# Side-chain swaps in a nanobody against putative RNase MJ1380

The target is putative RNase MJ1380 from Methanocaldococcus jannaschii.

Target sequence: MSKRDVKAFLYDILESANDVIEFTKDIDYNEFINNKMIRYAVIRALEIIGEASRYINNDFREKFPNVPWKEMVGLRNILIHKYFGIDYILLWKIVKEDVPKIKKEVEIV

Starting nanobody, numbered sequentially along the chain: QLQLVESGGGLVQAGGSMRLSCAASRNIFYYILGWHRQAPGKQRELVAKIGVSGTDYADSVKGRFTISRDNTKNTVYLQMNSLKVEDTAVYYCAAEYVFDGEEYWGQGTQVTVSS

Predicted complex (target, then binder):
Amino acid sequence: MSKRDVKAFLYDILESANDVIEFTKDIDYNEFINNKMIRYAVIRALEIIGEASRYINNDFREKFPNVPWKEMVGLRNILIHKYFGIDYILLWKIVKEDVPKIKKEVEIV
Amino acid sequence: QLQLVESGGGLVQAGGSMRLSCAASRNIFYYILGWHRQAPGKQRELVAKIGVSGTDYADSVKGRFTISRDNTKNTVYLQMNSLKVEDTAVYYCAAEYVFDGEEYWGQGTQVTVSS
Repeated sequence: MSKRDVKAFLYDILESANDVIEFTKDIDYNEFINNKMIRYAVIRALEIIGEASRYINNDFREKFPNVPWKEMVGLRNILIHKYFGIDYILLWKIVKEDVPKIKKEVEIV
Repeated sequence: QLQLVESGGGLVQAGGSMRLSCAASRNIFYYILGWHRQAPGKQRELVAKIGVSGTDYADSVKGRFTISRDNTKNTVYLQMNSLKVEDTAVYYCAAEYVFDGEEYWGQGTQVTVSS
């Protein structure tokens, strides 16, 4: 994996994190669960973060331990579930609390 | 790592009730919690699961057992009503981290239902 490839994946992560924040900045939970278009856009952005994060190797991740790499990689896992459908309470917490943290920690990489 | 400790098991008469508790060593919000049981000579089976907001039950316990969670106490519960002799088993608390699926298990607590 080249240094240029990692920068491209980090850019994808940041762009998608910014999209999630922008799409949800002026709405509450009730508006979120009643707006299918926003939910689909958020879900796709989270999938991009998860997919891009998978291509960043462990050697690079170890240099930046404050970045929540495991949780970022796992964002796709919470969107693909066996028993419950998408848990919108979990999704909303990720959107409002975890995505801003991802942006903050990835920006300083 | 997440540690799970079950309590509340013991001996109970058929038709009776019992509540199991499982205390977690840290915040459980991002975990799917569950109860499994293993009767003598049987394979371990899922009894109930609880996600952040949803629940699911084995057919054999629907209407009799209720799983719940208290995130402020980092505890998951199994309320068992209308107990039957066939509910006799070791009951295990389990947790699965939502992001990577890593599983954590308690040591188990014995539930014995006498006729």

All structures and binding effects described here are computed predictions, not measurements.

## Design 1: Phe29Trp + Thr55Val + Asp56Glu

In the starting binder, CDR1's Phe29 rests against target Lys93. In CDR2, Thr55 and Asp56 graze target Phe84, and Asp56 also brushes Tyr83. Together, the swaps are predicted to be deleterious.

The larger Trp29 additionally reaches target Leu90, while Val55 and Glu56 remain peripheral. Binder Asp100 loses its packing against target Lys70, a possible cost that cannot be traced to one swap.

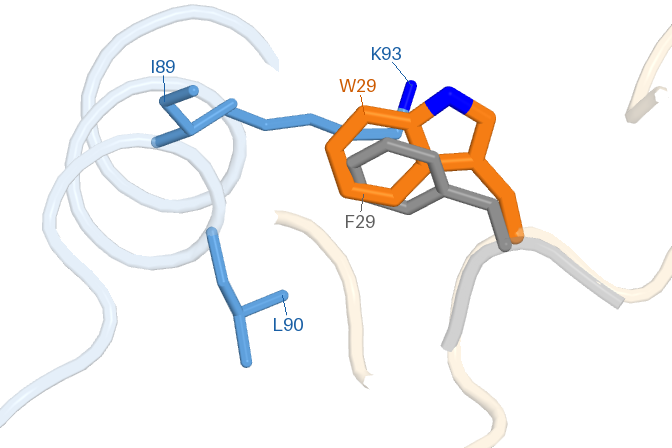
Phe29Trp beside target Ile89, Leu90 and Lys93, with the old side chain gray, the new one orange and target residues blue. Each close-up shows one of several predicted models, with close polar atoms joined by dashes; the text goes by what most predictions agree on, which may be fewer bonds.

## Design 2: Val52Phe + Tyr97Trp + Val98Arg

Binder Val52 touches target Asp87, Ile89 and Leu90. In CDR3, Tyr97 hydrogen-bonds to target Glu71, and Val98 meets target Ile78 and Leu90. By the model, this design is far less likely to bind.

No reliable pose emerges. Placing arginine's charge against aliphatic side chains is a plausible problem, as is crowding by the larger rings.

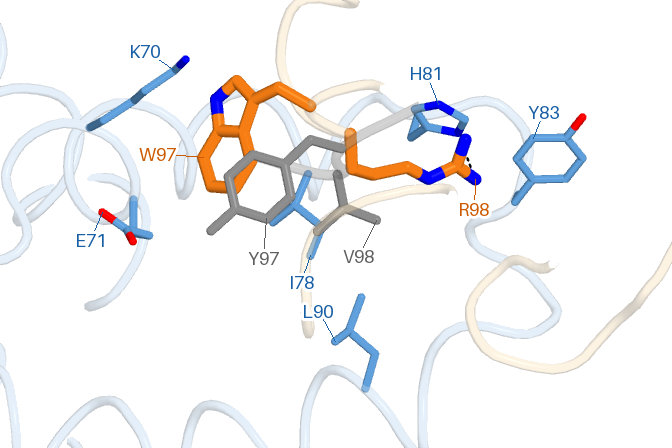
Val98Arg and Tyr97Trp with target residues including Glu71, Ile78 and Leu90.

## Design 3: Tyr97His + Phe99Arg

Binder Tyr97 pairs with target Glu71, while Phe99 lies across the target's helical residues Glu71, Gly74, Ile78 and Ile94. Replacing both is predicted to be strongly deleterious.

The model cannot place this binder with confidence. Arginine probably suits the largely nonpolar patch poorly, but its effect is not separated from histidine's.

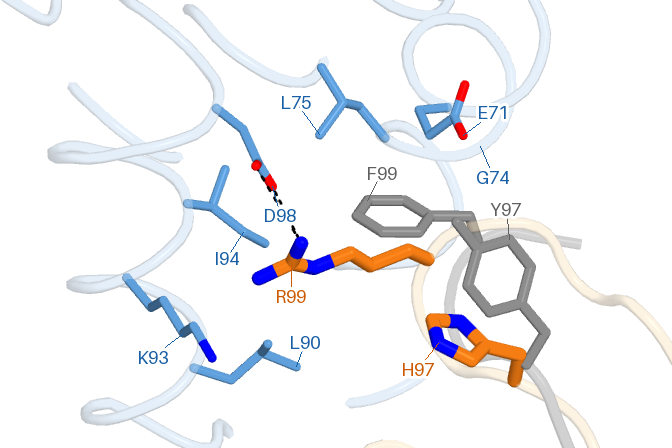
Phe99Arg and Tyr97His with target residues including Glu71, Gly74 and Ile94.

## Design 4: Gly54Pro + Thr55Ala

Binder Gly54 only skims the target loop at Phe84 and Asp87, and Thr55 grazes Phe84. The pair is predicted to be slightly beneficial and replaces the start as the current lead.

Pro54 settles against both loop residues, while Ala55 makes no lasting contact. Binder Phe29 and Tyr30 gain packing against target Leu90 and Asp98, respectively. Proline may add surface or stiffen CDR2, though either swap could be responsible.

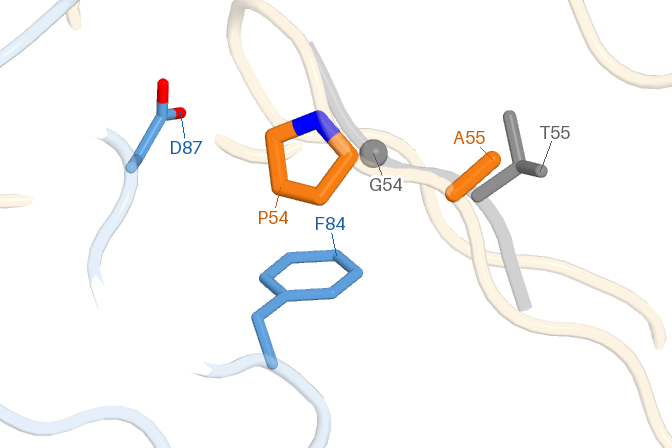
Gly54Pro and Thr55Ala near target Phe84 and Asp87.

## Design 5: Tyr97Asn

Binder Tyr97 both leans on and hydrogen-bonds to target Glu71. With asparagine, the model finds the design less likely to bind than the current lead.

Asn97 has no stable partner, and binder Phe99 loses target Ile94. Asparagine can donate hydrogen bonds but is probably too short to reach the glutamate.

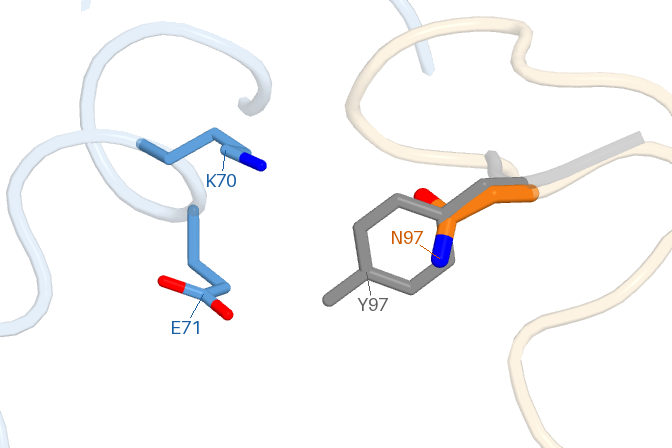
Tyr97Asn near target Lys70 and Glu71.

## Design 6: Lys49Val + Val52Arg

In CDR2, Lys49 contacts target Tyr83, and Val52 contacts target Asp87, Ile89 and Leu90, with a backbone hydrogen bond to Asp87. The predicted effect is strongly deleterious.

Val49 still meets Tyr83, but Arg52 keeps only packing against Asp87. Binder Ser53 also loses a hydrogen bond to that aspartate. An opposite charge apparently does not make up for the lost bonds and nonpolar contacts, although Val49 may share the blame.

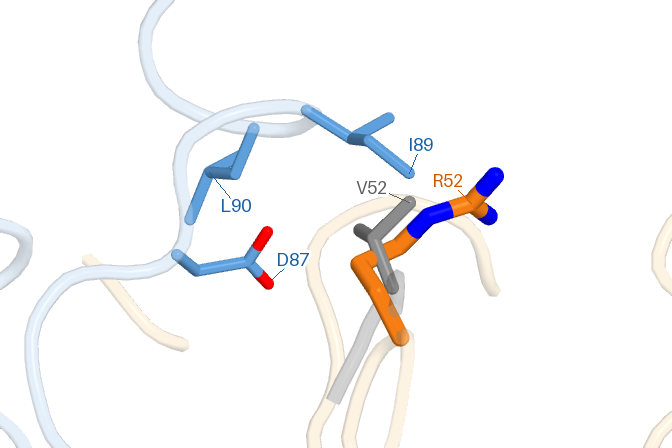
Val52Arg beside target Asp87, Ile89 and Leu90.

## Design 7: Gly51Lys + Pro54Lys + Val98Leu

Binder Gly51 brushes target Phe84 and Asp87, Pro54 rests against both, and Val98 spans target Ile78 and Leu90. This combination is less likely to bind, by the model.

Lys51 hydrogen-bonds to target His81, and Lys54 to the backbone of Phe84. However, Leu98 misses Ile78, and packing thins elsewhere. These losses may outweigh the new bonds.

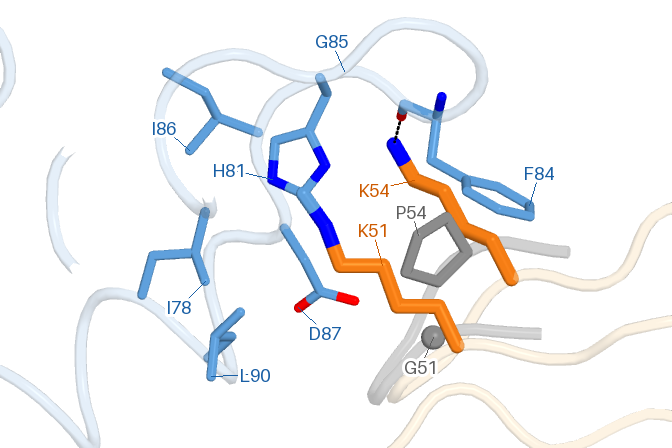
Gly51Lys and Pro54Lys with target residues including His81, Phe84 and Asp87.

## Design 8: Val52His

Binder Val52 sits where the target's loop residue Asp87 meets helical Ile89 and Leu90. Histidine here is predicted to be beneficial and joins the current lead.

His52 keeps the backbone hydrogen bond to Asp87 and adds one from its side chain, while binder Ser53 loses one. It retains Ile89 but leaves Leu90, and binder Phe29 now reaches Ile89 too. A polar ring may suit this boundary between acidic and nonpolar surface.

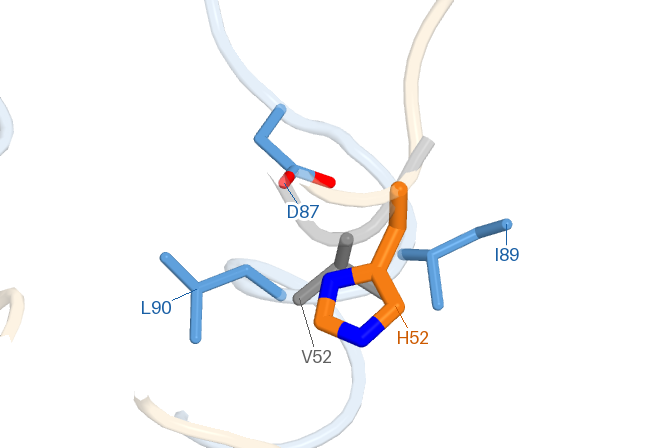
Val52His beside target Asp87, Ile89 and Leu90.

## Design 9: Tyr31Asn + Gly51Leu + Pro54Leu

In the current lead, Tyr31 and Pro54 have no persistent target contact, and Gly51 only grazes target Asp87. The model rates the new design slightly more likely to bind, and all three swaps carry forward.

Both leucines nestle against target Phe84 and Asp87, and Leu51 also reaches Leu90. Asn31 stays unengaged. Binder Ser53 and Leu54 gain backbone hydrogen bonds to Asp87, while His52 loses its side-chain bond and regains Leu90. Fuller coverage of the loop may explain the small gain.

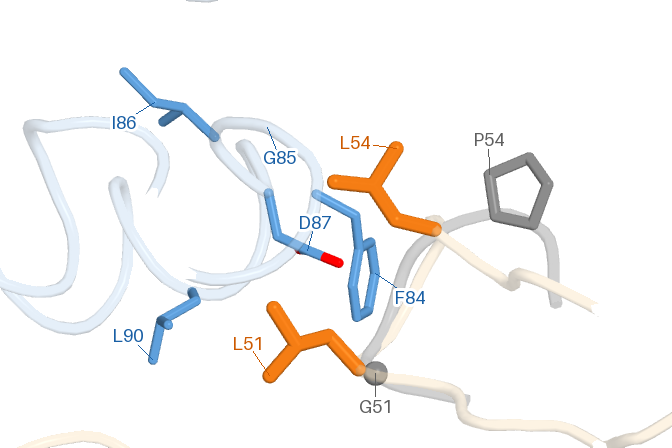
Gly51Leu and Pro54Leu with target residues including Phe84, Asp87 and Leu90.

## Design 10: Leu51Gly + Ala55Thr

Binder Leu51 covers target Phe84, Asp87 and Leu90, while Ala55 lightly touches Phe84. Restoring their starting residues is predicted to be neutral, so the current lead stands.

Gly51 gives up most of that packing, and Thr55 remains marginal. A new hydrogen bond from binder Lys49 to target Tyr83 might compensate, but the contacts offer no clear explanation.

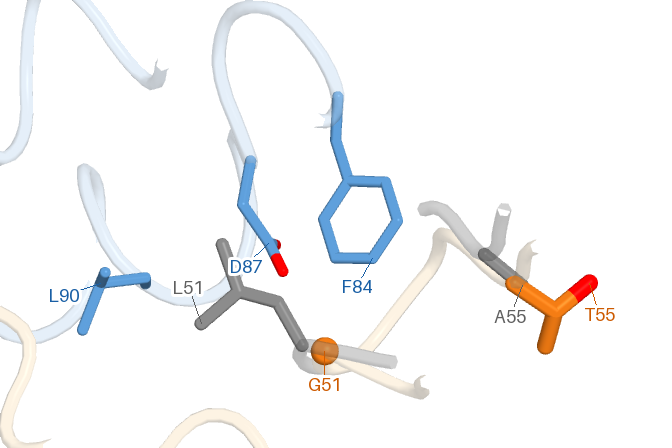
Leu51Gly and Ala55Thr near target Phe84, Asp87 and Leu90.

## Design 11: Leu51Gly + His52Val + Ala55Thr

The same two reversions now accompany a third at binder His52, which contacts target Asp87, Ile89 and Leu90. By the model, binding becomes far less likely.

Val52 keeps the backbone hydrogen bond but not the packing against Asp87, which Gly51 only skims. Binder Phe29 also loses Ile89 and Leu90. Comparison with design 10 points to His52Val as the damaging swap in this background.

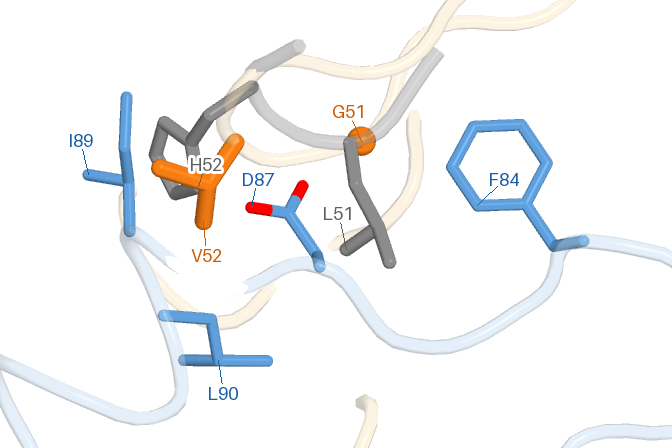
His52Val and Leu51Gly near target Phe84, Asp87, Ile89 and Leu90.

## Design 12: Glu96Tyr

CDR3's Glu96 lies against target Tyr83 and hydrogen-bonds to it. The swap is predicted to be deleterious.

Tyr96 finds no consistent contact. The flexible carboxylate probably accepts a hydrogen bond in a geometry that the bulky ring cannot reproduce.

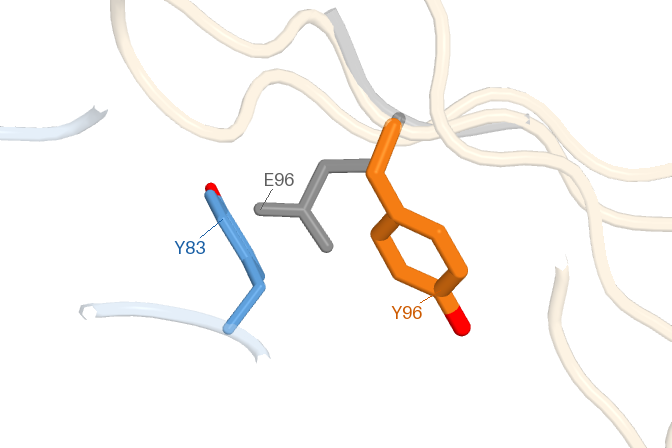
Glu96Tyr near target Tyr83.

## Design 13: Leu54Lys

Binder Leu54 touches target Phe84 and Asp87, with a backbone hydrogen bond to the latter. The prediction for lysine is neutral, and leucine stays.

Lys54 still meets Phe84 and hydrogen-bonds to its backbone, which seems a fair trade for the Asp87 contacts.

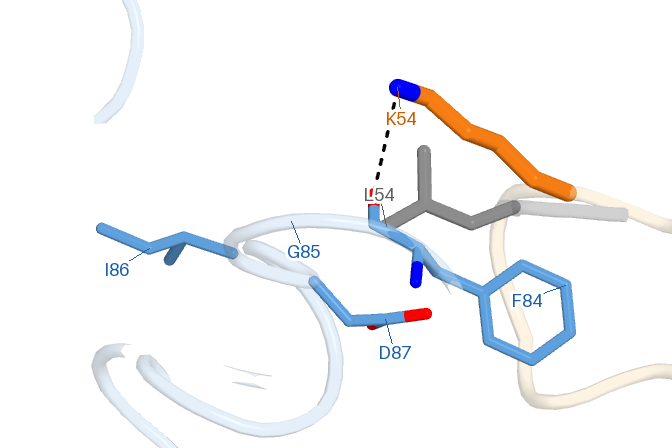
Leu54Lys along target Phe84, Gly85, Ile86 and Asp87.

## Design 14: His52Val

Binder His52, seated against target Asp87, Ile89 and Leu90, now reverts alone. The model predicts a deleterious effect.

Val52 again loses packing against Asp87, and CDR1 loses contacts. The current lead lacks histidine's side-chain hydrogen bond, so the ring's shape probably matters too. The drop is smaller than in design 11, suggesting that Leu51 or Ala55 cushions it.

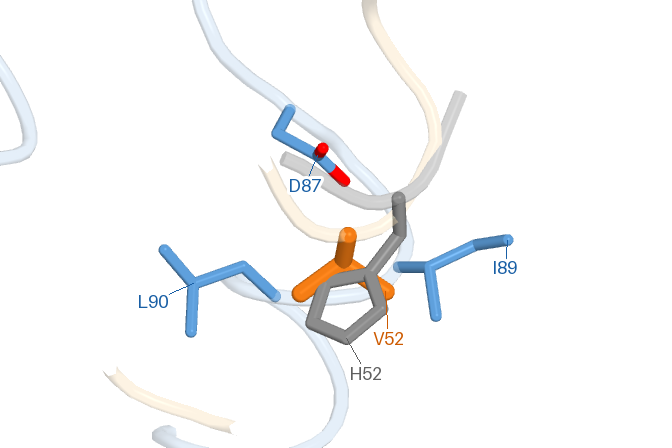
His52Val beside target Asp87, Ile89 and Leu90.

## Design 15: Tyr97His

Binder Tyr97 still presents its ring and hydroxyl to target Glu71. Histidine makes the design less likely to bind, by the model.

Like asparagine, His97 holds no lasting contact. A polar ring alone appears insufficient without tyrosine's reach.

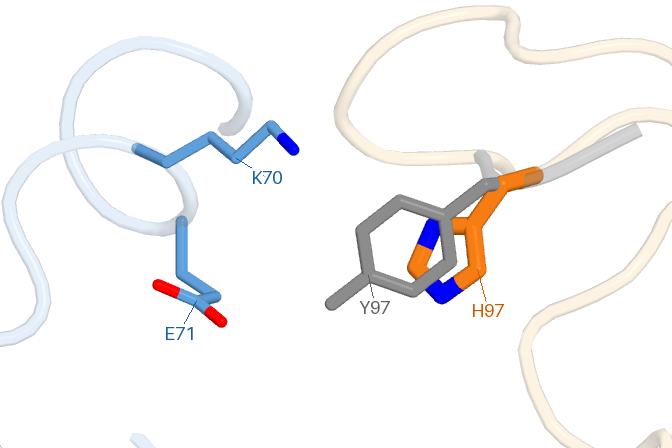
Tyr97His near target Lys70 and Glu71.

## Design 16: Phe29Gly + Leu51Val

Binder Phe29 covers target Ile89, Leu90 and Lys93, and Leu51 meets target Phe84, Asp87 and Leu90. Shrinking both is predicted to be deleterious.

Val51 keeps the same partners, but Gly29 only brushes the helix, and binder Tyr30 loses Leu90. The missing phenyl ring is the likelier cause, though it is not tested alone.

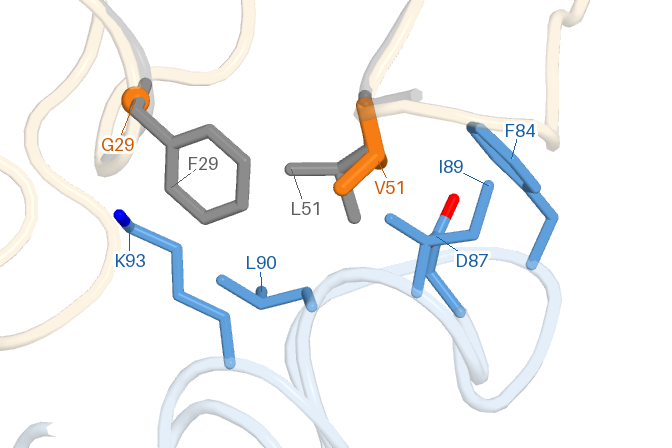
Leu51Val and Phe29Gly with target Phe84, Asp87, Ile89, Leu90 and Lys93.

## The final design and what the predictions favor

Design 9 is the best overall, carrying Tyr31Asn + Gly51Leu + Val52His + Gly54Leu + Thr55Ala. By the model, it is far more likely to bind than the start, and its interface is predicted with confidence.

Final sequence: QLQLVESGGGLVQAGGSMRLSCAASRNIFYNILGWHRQAPGKQRELVAKILHSLADYADSVKGRFTISRDNTKNTVYLQMNSLKVEDTAVYYCAAEYVFDGEEYWGQGTQVTVSS

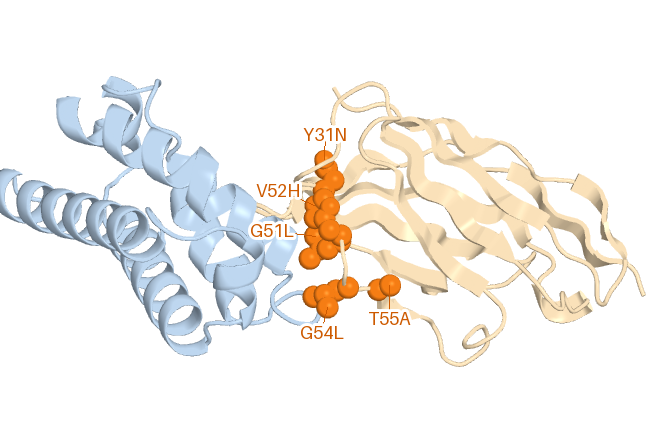
The final complex, with the target pale blue, the binder pale orange and side chains that differ from the start as orange spheres.

In CDR2, the predictions favor histidine at 52, the clearest single gain, amid backbone hydrogen bonds to target Asp87. Leucines at 51 and 54 cover target Phe84, but these positions are more forgiving: Lys54 is neutral, as is Gly51 paired with Thr55.

In CDR1, the favored design keeps aromatic Phe29 and Tyr30 against target Leu90 and Lys93. In CDR3, the predictions favor Glu96 as a hydrogen-bond partner for target Tyr83, and the long Tyr97 for target Glu71. Nonpolar Val98 and Phe99 cover the target's helices, and binder Asp100, never swapped, forms a salt bridge with target Lys70.

The predictions argue against shorter side chains at binder position 97, tyrosine at 96 and a return to valine at 52. Arginine at 52, 98 or 99 and glycine at 29 also look unfavorable, though each appears only alongside other swaps.